# Editing a nanobody against a large polyvalent protein-associated domain-containing protein

The target was a large polyvalent protein-associated domain-containing protein from Bacteria candidate phyla.

Target sequence, possibly a single domain of the protein: MTYAKYDELLKKKRTWYKAAQKSFCPILKEDIFFTSKGFRHLLYDGLGHARSRKERMYKVGLLPLVIPVIKSATKIDEYKPPAYSEKLKKMVEFWTLQSVVGKQNTTVTVVLRKIGTGNIHFYSVWKKQDRQKTKKPRD

Starting nanobody, numbered sequentially along the chain: DVQLQESGGGLVQAGGSLRLSCAASGSISSFYYVGWWRQAPGKEREFVARITPEGRTVLADSVKGRFTISIDSAENTLALQMNRLKPEDTAVYYCFALSSRLYWGQGTQVTVSS

In silico complex, binder last:
């Protein structure tokens, strides 16, 4: 894939992401926001390092499945209570949701994050069937 | 394969109203969201409003209280009621539908004269 085609695809996914704005999450009874921080995390890891082009395309390719997971999840698969982040200089809280979604009945995991007193926002996504029960990190 | 067709644009004086409509070739209930973006001359396209098939709405801060978005399920159409129009609302308005892909209409011109 050329850099020009890669950039065009990212722009299309960014526009998709901006069009989504937010999604109501019934299990949390809260709106989940699609923010610039969430989109950036598809491109950069938690330490600020750029993800590979392949990993970026994998993550942005899963974006259309994120809304169905948020809408259909019936339980919280993992909860991380507020802990101080030196990088963000704030308390950070995480939720992991998992649901079977899409035409191929894919098990998709979505991570949500709250920074300080801010809104809950989309943070990360991956597929469970990628045989990486621990290596598709939340960051 | 999804086709969106806007109508209802035109010229209106400031303070006036317009109602935009968007007909979709596929069932509106099959999308996550349907809505409107707009693009003013020399600016990037910006979000205006969206609605879920269940009726949950989001509007941009710049149009809250003046614009109302709605779906007519029987006619399979999306509408944007624009009241108290300002010259700043002058733009091409694009209908969009969001699912696994993002689909756009051709756009309809709205011009608000002072």
């Amino acid at each position: 894939m050329t850099y020009a085609k890669y950039d065009e695809l990212l722009k299309k996914k960014r526009t998709w992401y901006k069009a989504a704005q937010k999604s109501f999450c019934p299990i949390l009874k809260e709106d989940i926001f699609f923010t610039s921080k969430g989109f950036r995390h598809l491109l950069y890891d938690g330490l600020g390092h750029a993800r590979s082009r392949k990993e970026r395309m994998y993550k942005v390719g899963l974006l259309p499945l994120v809304i169905p997971v948020i809408k259909s999840a019936t339980k919280i698969d993992e909860y991380k209570p507020p802990a101080y982040s030196e990088k963000l200089k704030k308390m950070v809280e995480f939720w992991t949701l998992q649901s079977v979604v899409g035409k191929q009945n894919t098990t998709v995991t979505v991570v949500l994050r709250k920074i300080g007193t801010g809104n809950i926002h989309f943070y990360s996504v991956w597929k469970k069937q990628d045989r990486q029960k621990t290596k598709k990190p939340r960051d | 394969d999804v086709q969106l067709q806007e109508s209802g644009g035109g010229l209106v004086q400031a303070g006036g109203s317009l109602r935009l409509s968007c007909a979709a070739s596929g069932s509106i209930s099959s999308f996550y969201y349907v809505g409107w973006w707009r693009q003013a001359p020399g600016k990037e396209r910006e979000f205006v409003a969206r609605i879920t098939p269940e009726g949950r709405t989001v509007l941009a801060d710049s149009v809250k209280g003046r614009f109302t978005i709605s779906i007519d399920s029987a006619e399979n159409t999306l509408a944007l009621q624009m009241n108290r129009l300002k010259p700043e609302d002058t733009a091409v308005y694009y209908c969009f539908a969001l699912s696994s892909r993002l689909y756009w209409g051709q756009g309809t011109q709205v011009t608000v004269s002072s």

All structures and outcomes here were predicted by computer, and none was tested by experiment.

## 1. Y32W

The edit Y32W, in CDR1, was predicted to impair binding severely. The binder's tyrosine had rested against target W16, I67 and P68 and formed a hydrogen bond to the backbone of target P64. With tryptophan, the nanobody could not be placed reliably on the target. Tryptophan is bulkier and lacks the hydroxyl, so both fit and hydrogen bonding may have suffered. The starting sequence remained the working design.

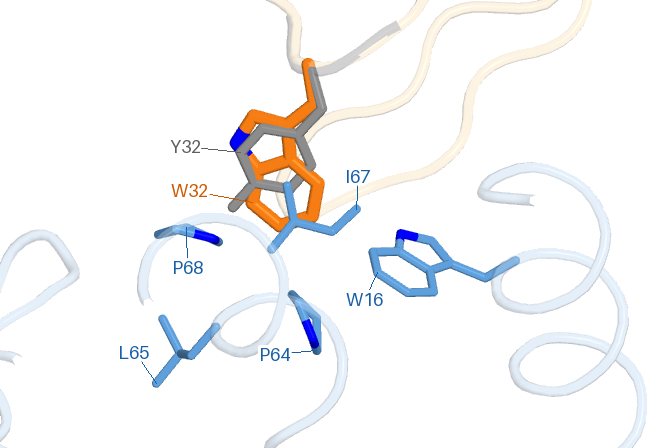
Y32W laid onto the earlier design's pose, with the old side chain in gray, the new one in orange, and target W16, P64, L65, I67 and P68 in blue. Dashes in these pictures mark polar contacts in a single prediction; some don't hold up in repeat predictions, and the text doesn't count them.

## 2. L98M

With L98M, in CDR3, the modelled interaction got weaker. Leucine lay on a hydrophobic patch formed by target W16, A19 and A20, and methionine reached the same residues, so the contacts alone did not explain the loss. A flexible, unbranched chain may fill this patch less snugly. Leucine was retained.

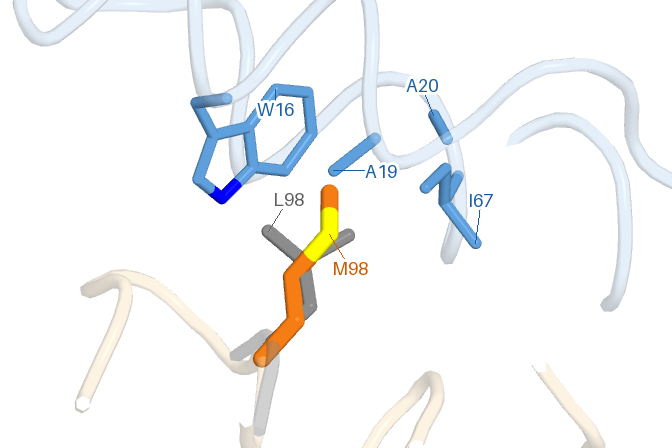
L98M beside target W16, A19, A20 and I67.

## 3. L98I

L98I was strongly disfavored by the calculation. Where leucine had covered target W16, A19 and A20, its isomer gave no dependable binding arrangement. Isoleucine is similarly hydrophobic but branches closer to the backbone, which suggests that this site was sensitive to shape. The edit was dropped.

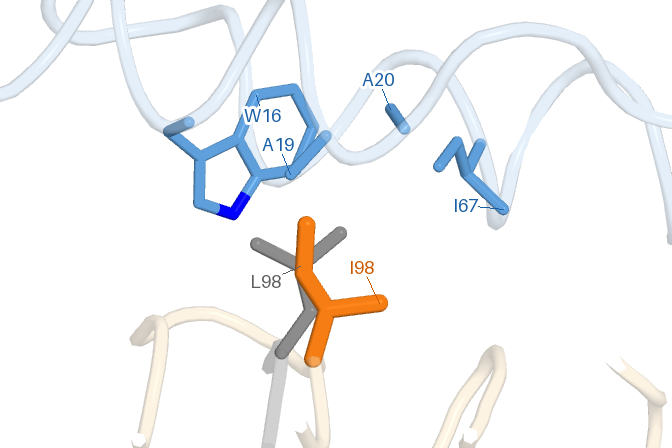
L98I with target W16, A19, A20 and I67.

## 4. R101E

Reversing a charge in CDR3 with R101E brought a predicted gain. Arginine and glutamate each only grazed target W16, so no new contact accounted for the result. The target is rich in lysine, including the nearby K12, and an acidic side chain may have suited those surroundings better than a basic one. This variant became the working design.

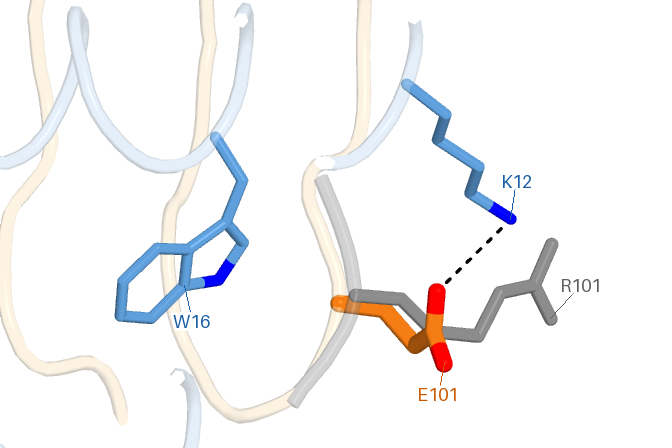
R101E near target K12 and W16.

## 5. R56W

The variant carrying R56W, in CDR2, was expected to be a weaker binder than the working design. Arginine had leaned against F24 on a target strand, whereas tryptophan found no lasting partner. The long arginine side chain can lie along an aromatic ring, and the stiffer indole perhaps could not reach the same position. R56 stayed.

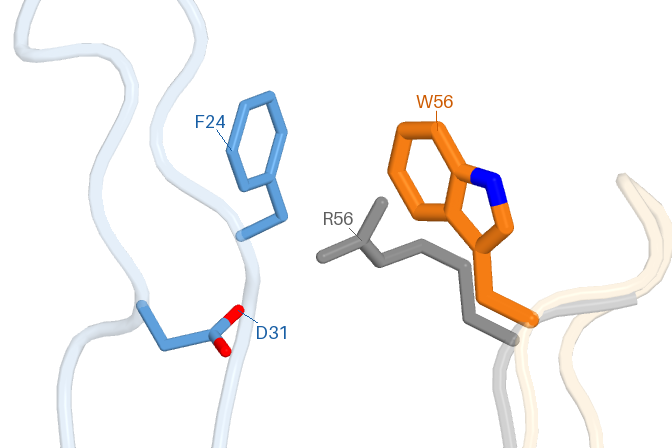
R56W with target F24 and D31.

## 6. Y33V

Y33V, in CDR1, was predicted to improve binding. Tyrosine had contacted target A20 and I67 and hydrogen bonded to the backbone of target K22, while valine only brushed target A19 and A20. Elsewhere, however, binder W37 and W104 both gained contact with target T15.

Removing the large ring may have let the nanobody settle more comfortably against the target helix. A side chain can make plausible contacts of its own while holding its neighbors away from theirs. Y33V was carried forward, making the working design Y33V+R101E.

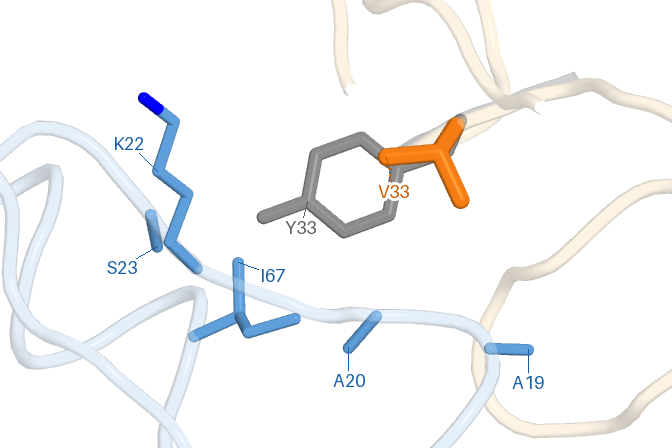
Y33V among target A19, A20, K22, S23 and I67.

## 7. R50L

R50L, in CDR2, produced a large predicted loss. In the working design, arginine formed hydrogen bonds to the backbone of target A20 and K22, where a helix gives way to a strand. The leucine variant had no trustworthy placement. Backbone carbonyls at a helix end often need hydrogen bond donors, and leucine's inability to supply one probably mattered. Arginine was kept.

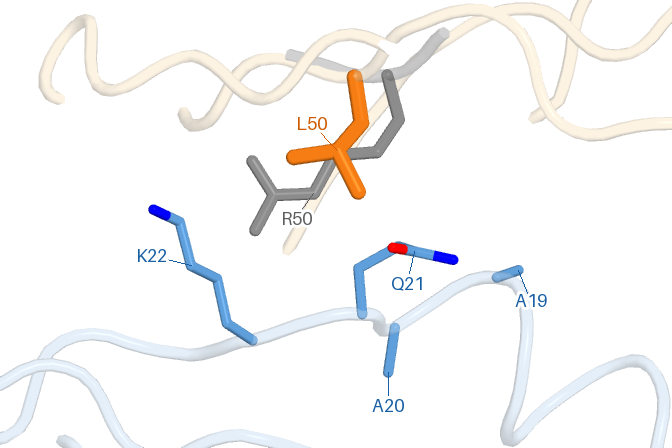
R50L alongside target A19, A20, Q21 and K22.

## 8. S100I

The calculation disfavored S100I, in CDR3. Serine had made only glancing contact with target W16 and P64. Isoleucine sat against that proline, and its backbone formed a hydrogen bond to target W16. These added contacts did not explain the loss, although a bulky hydrophobic residue may have suited the loop poorly. The working design kept serine.

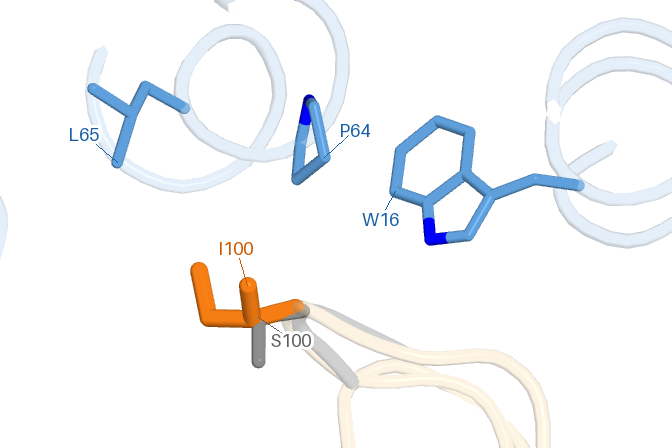
S100I next to target W16, P64 and L65.

## 9. Y32W

When Y32W was made on the Y33V+R101E background, the modelled interaction got much weaker. This time the complex could be interpreted: tryptophan touched target W16, P64, I67 and P68, but tyrosine's hydrogen bond to the target P64 backbone was gone. Binder W104 also lost its contact with target T15. The larger ring apparently could not make up for the hydroxyl, and it may have shifted the surrounding interface. The edit was discarded.

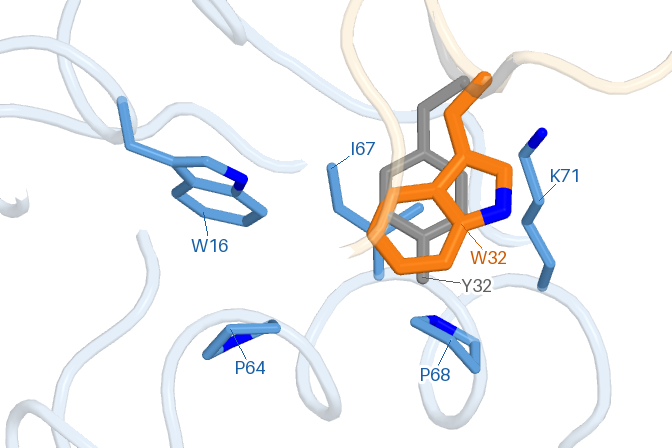
Y32W with target W16, P64, I67, P68 and K71.

## 10. Y32S

Y32S was expected to give a far weaker binder. Serine kept contact with target I67 but lost target W16 and P68, along with the hydrogen bond to target P64. Its hydroxyl sits on a much shorter side chain than tyrosine's. Taken with the tryptophan variants, this suggested that the site needed both a ring and a hydroxyl at its tip. Y32 remained in place.

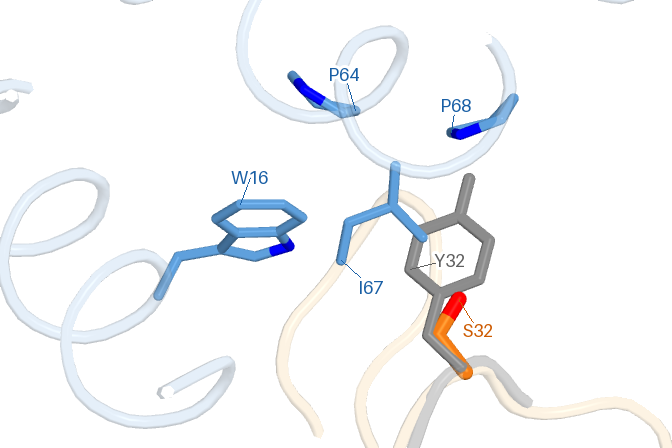
Y32S beside target W16, P64, I67 and P68.

## 11. L98F

A large predicted loss followed from L98F. Leucine's fit against target W16, A19 and A20 gave way to a complex too uncertain to interpret. Alanines on a helix present a shallow, firm surface that may have left little room for a rigid ring. Since methionine and isoleucine had also fared worse, leucine's particular shape seemed important, and it was kept.

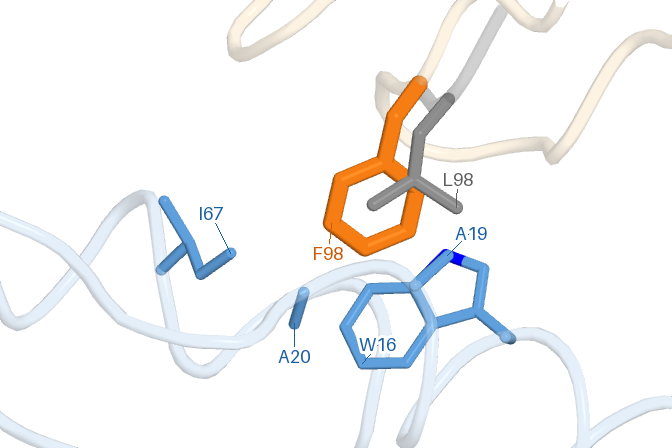
L98F near target W16, A19, A20 and I67.

## 12. E101F

E101F was predicted to impair binding. Phenylalanine, like glutamate, merely skimmed target W16 and gained no substantial aromatic contact. The contacts therefore offered no explanation, but losing a negative charge near target K12 was a plausible cause, consistent with glutamate's earlier advantage over arginine. E101 stayed in the working design.

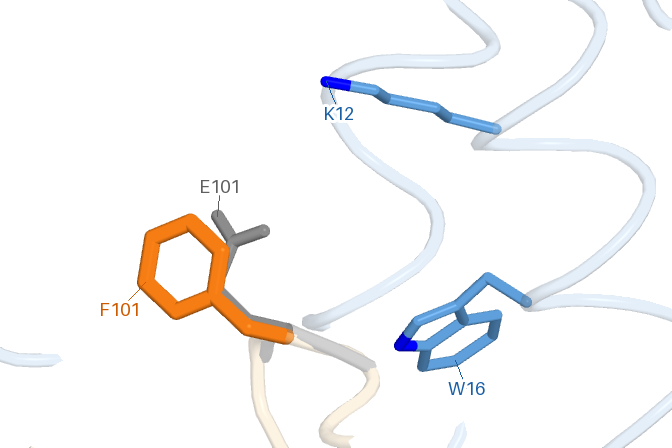
E101F with target K12 and W16.

## 13. R50E

The charge reversal R50E was heavily disfavored by the calculation. Arginine had hydrogen bonded to the backbone of target A20 and K22, and with glutamate no convincing complex emerged. A carboxylate cannot donate hydrogen bonds to carbonyl oxygens, a limitation shared by leucine's side chain. Even on a lysine-rich target, the local need for a donor appeared to outweigh overall charge. The edit was not kept.

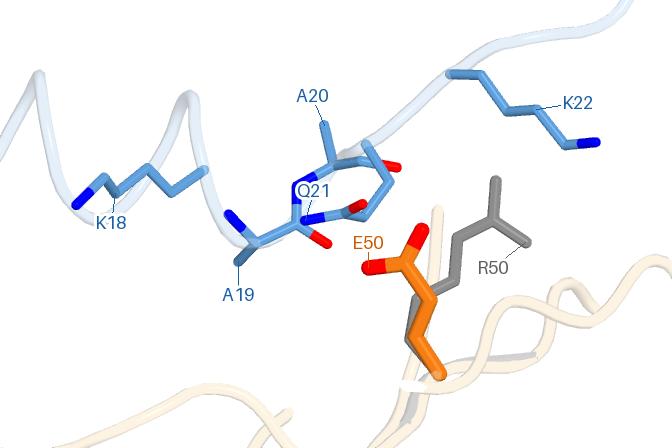
R50E laid onto the earlier design's pose, with target K18, A19, A20, Q21 and K22.

## 14. V58D

With V58D, in CDR2, the modelled interaction got stronger. Valine had rested against target Q21 and K22, whereas aspartate formed a salt bridge with that lysine.

Other contacts shifted too. The backbone of binder Y32 gained a hydrogen bond to target K71, binder R50 gained one to target Q21, and binder L102 reached target A19. Meanwhile, binder W37 lost contact with target T15 and A19, and binder F96 with target A19. The charge pair was a likely source of the gain, though this rearrangement may have contributed. V58D joined the working design.

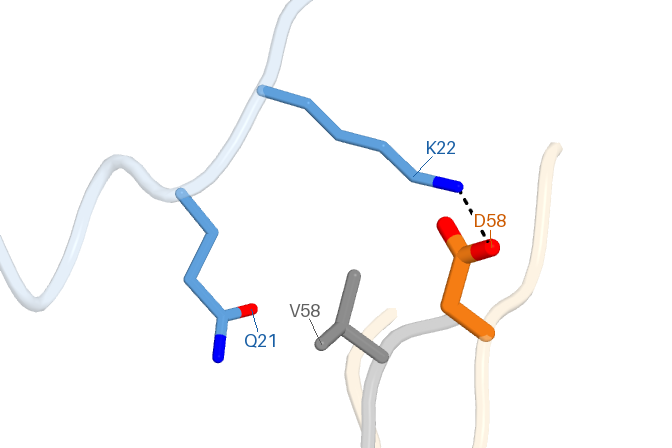
V58D beside target Q21 and K22.

## 15. S100T

S100T left predicted binding essentially unchanged. By now the serine's backbone formed a hydrogen bond to target W16, and threonine preserved it while adding contact with target P64. As with isoleucine, reaching that proline brought no evident benefit, but the smaller, polar threonine was tolerated. Serine was retained.

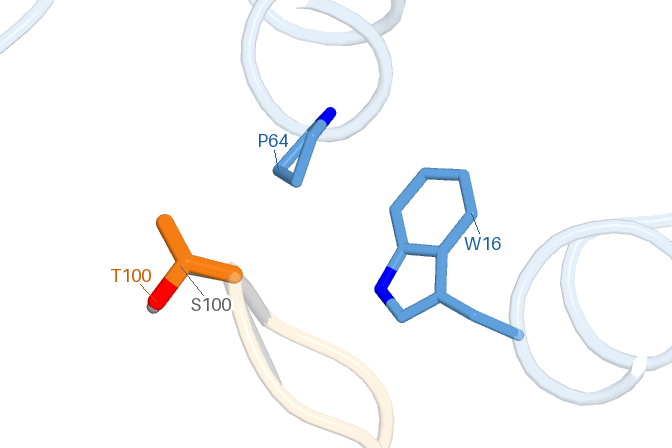
S100T with target W16 and P64.

## The final design and what the target wants

The best design overall was Y33V+V58D+R101E. Its interface was modelled with confidence, and it was expected to be a much stronger binder than the starting nanobody.

Final sequence: DVQLQESGGGLVQAGGSLRLSCAASGSISSFYVVGWWRQAPGKEREFVARITPEGRTDLADSVKGRFTISIDSAENTLALQMNRLKPEDTAVYYCFALSSELYWGQGTQVTVSS

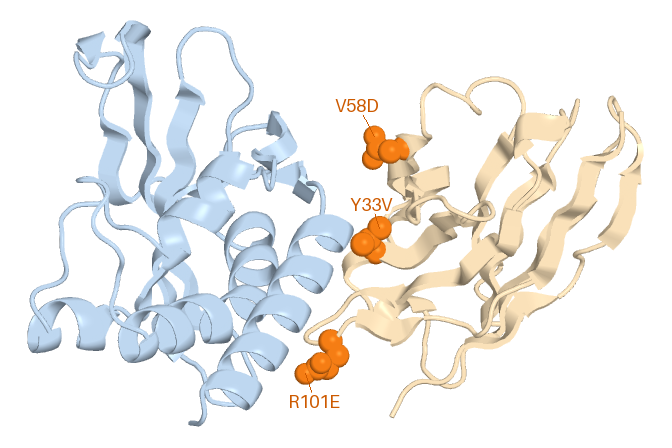
The whole final complex, with the target in pale blue, the binder in pale orange and the side chains changed by Y33V+V58D+R101E as orange spheres.

The predictions favored a closely fitted cover for the helical surface around target W16. Tyrosine suited binder position 32, where it contacted target W16, I67 and P68 and hydrogen bonded to the target P64 backbone. Leucine suited binder position 98, against target W16, A19 and A20. Binder L102 extended this patch, and the backbones of binder S99 and S100 hydrogen bonded to target W16.

Around target A20 to F24, the calculation favored a long hydrogen bond donor, arginine, at binder position 50, and preferred arginine to tryptophan at position 56, against target F24. Acidic residues were favored at binder positions 58 and 101, which in the final model formed salt bridges with target K22 and K12, respectively. Binder E54 also paired with target K71, and binder F47 lay against target Q21, though neither was edited.

Elsewhere on the binder, the predictions preferred the smaller valine to tyrosine at position 33, and a small polar residue at position 100. They argued against replacing Y32, R50 or L98, even with close relatives in the case of Y32 and L98, and against adding hydrophobic bulk at positions 56, 100 or 101.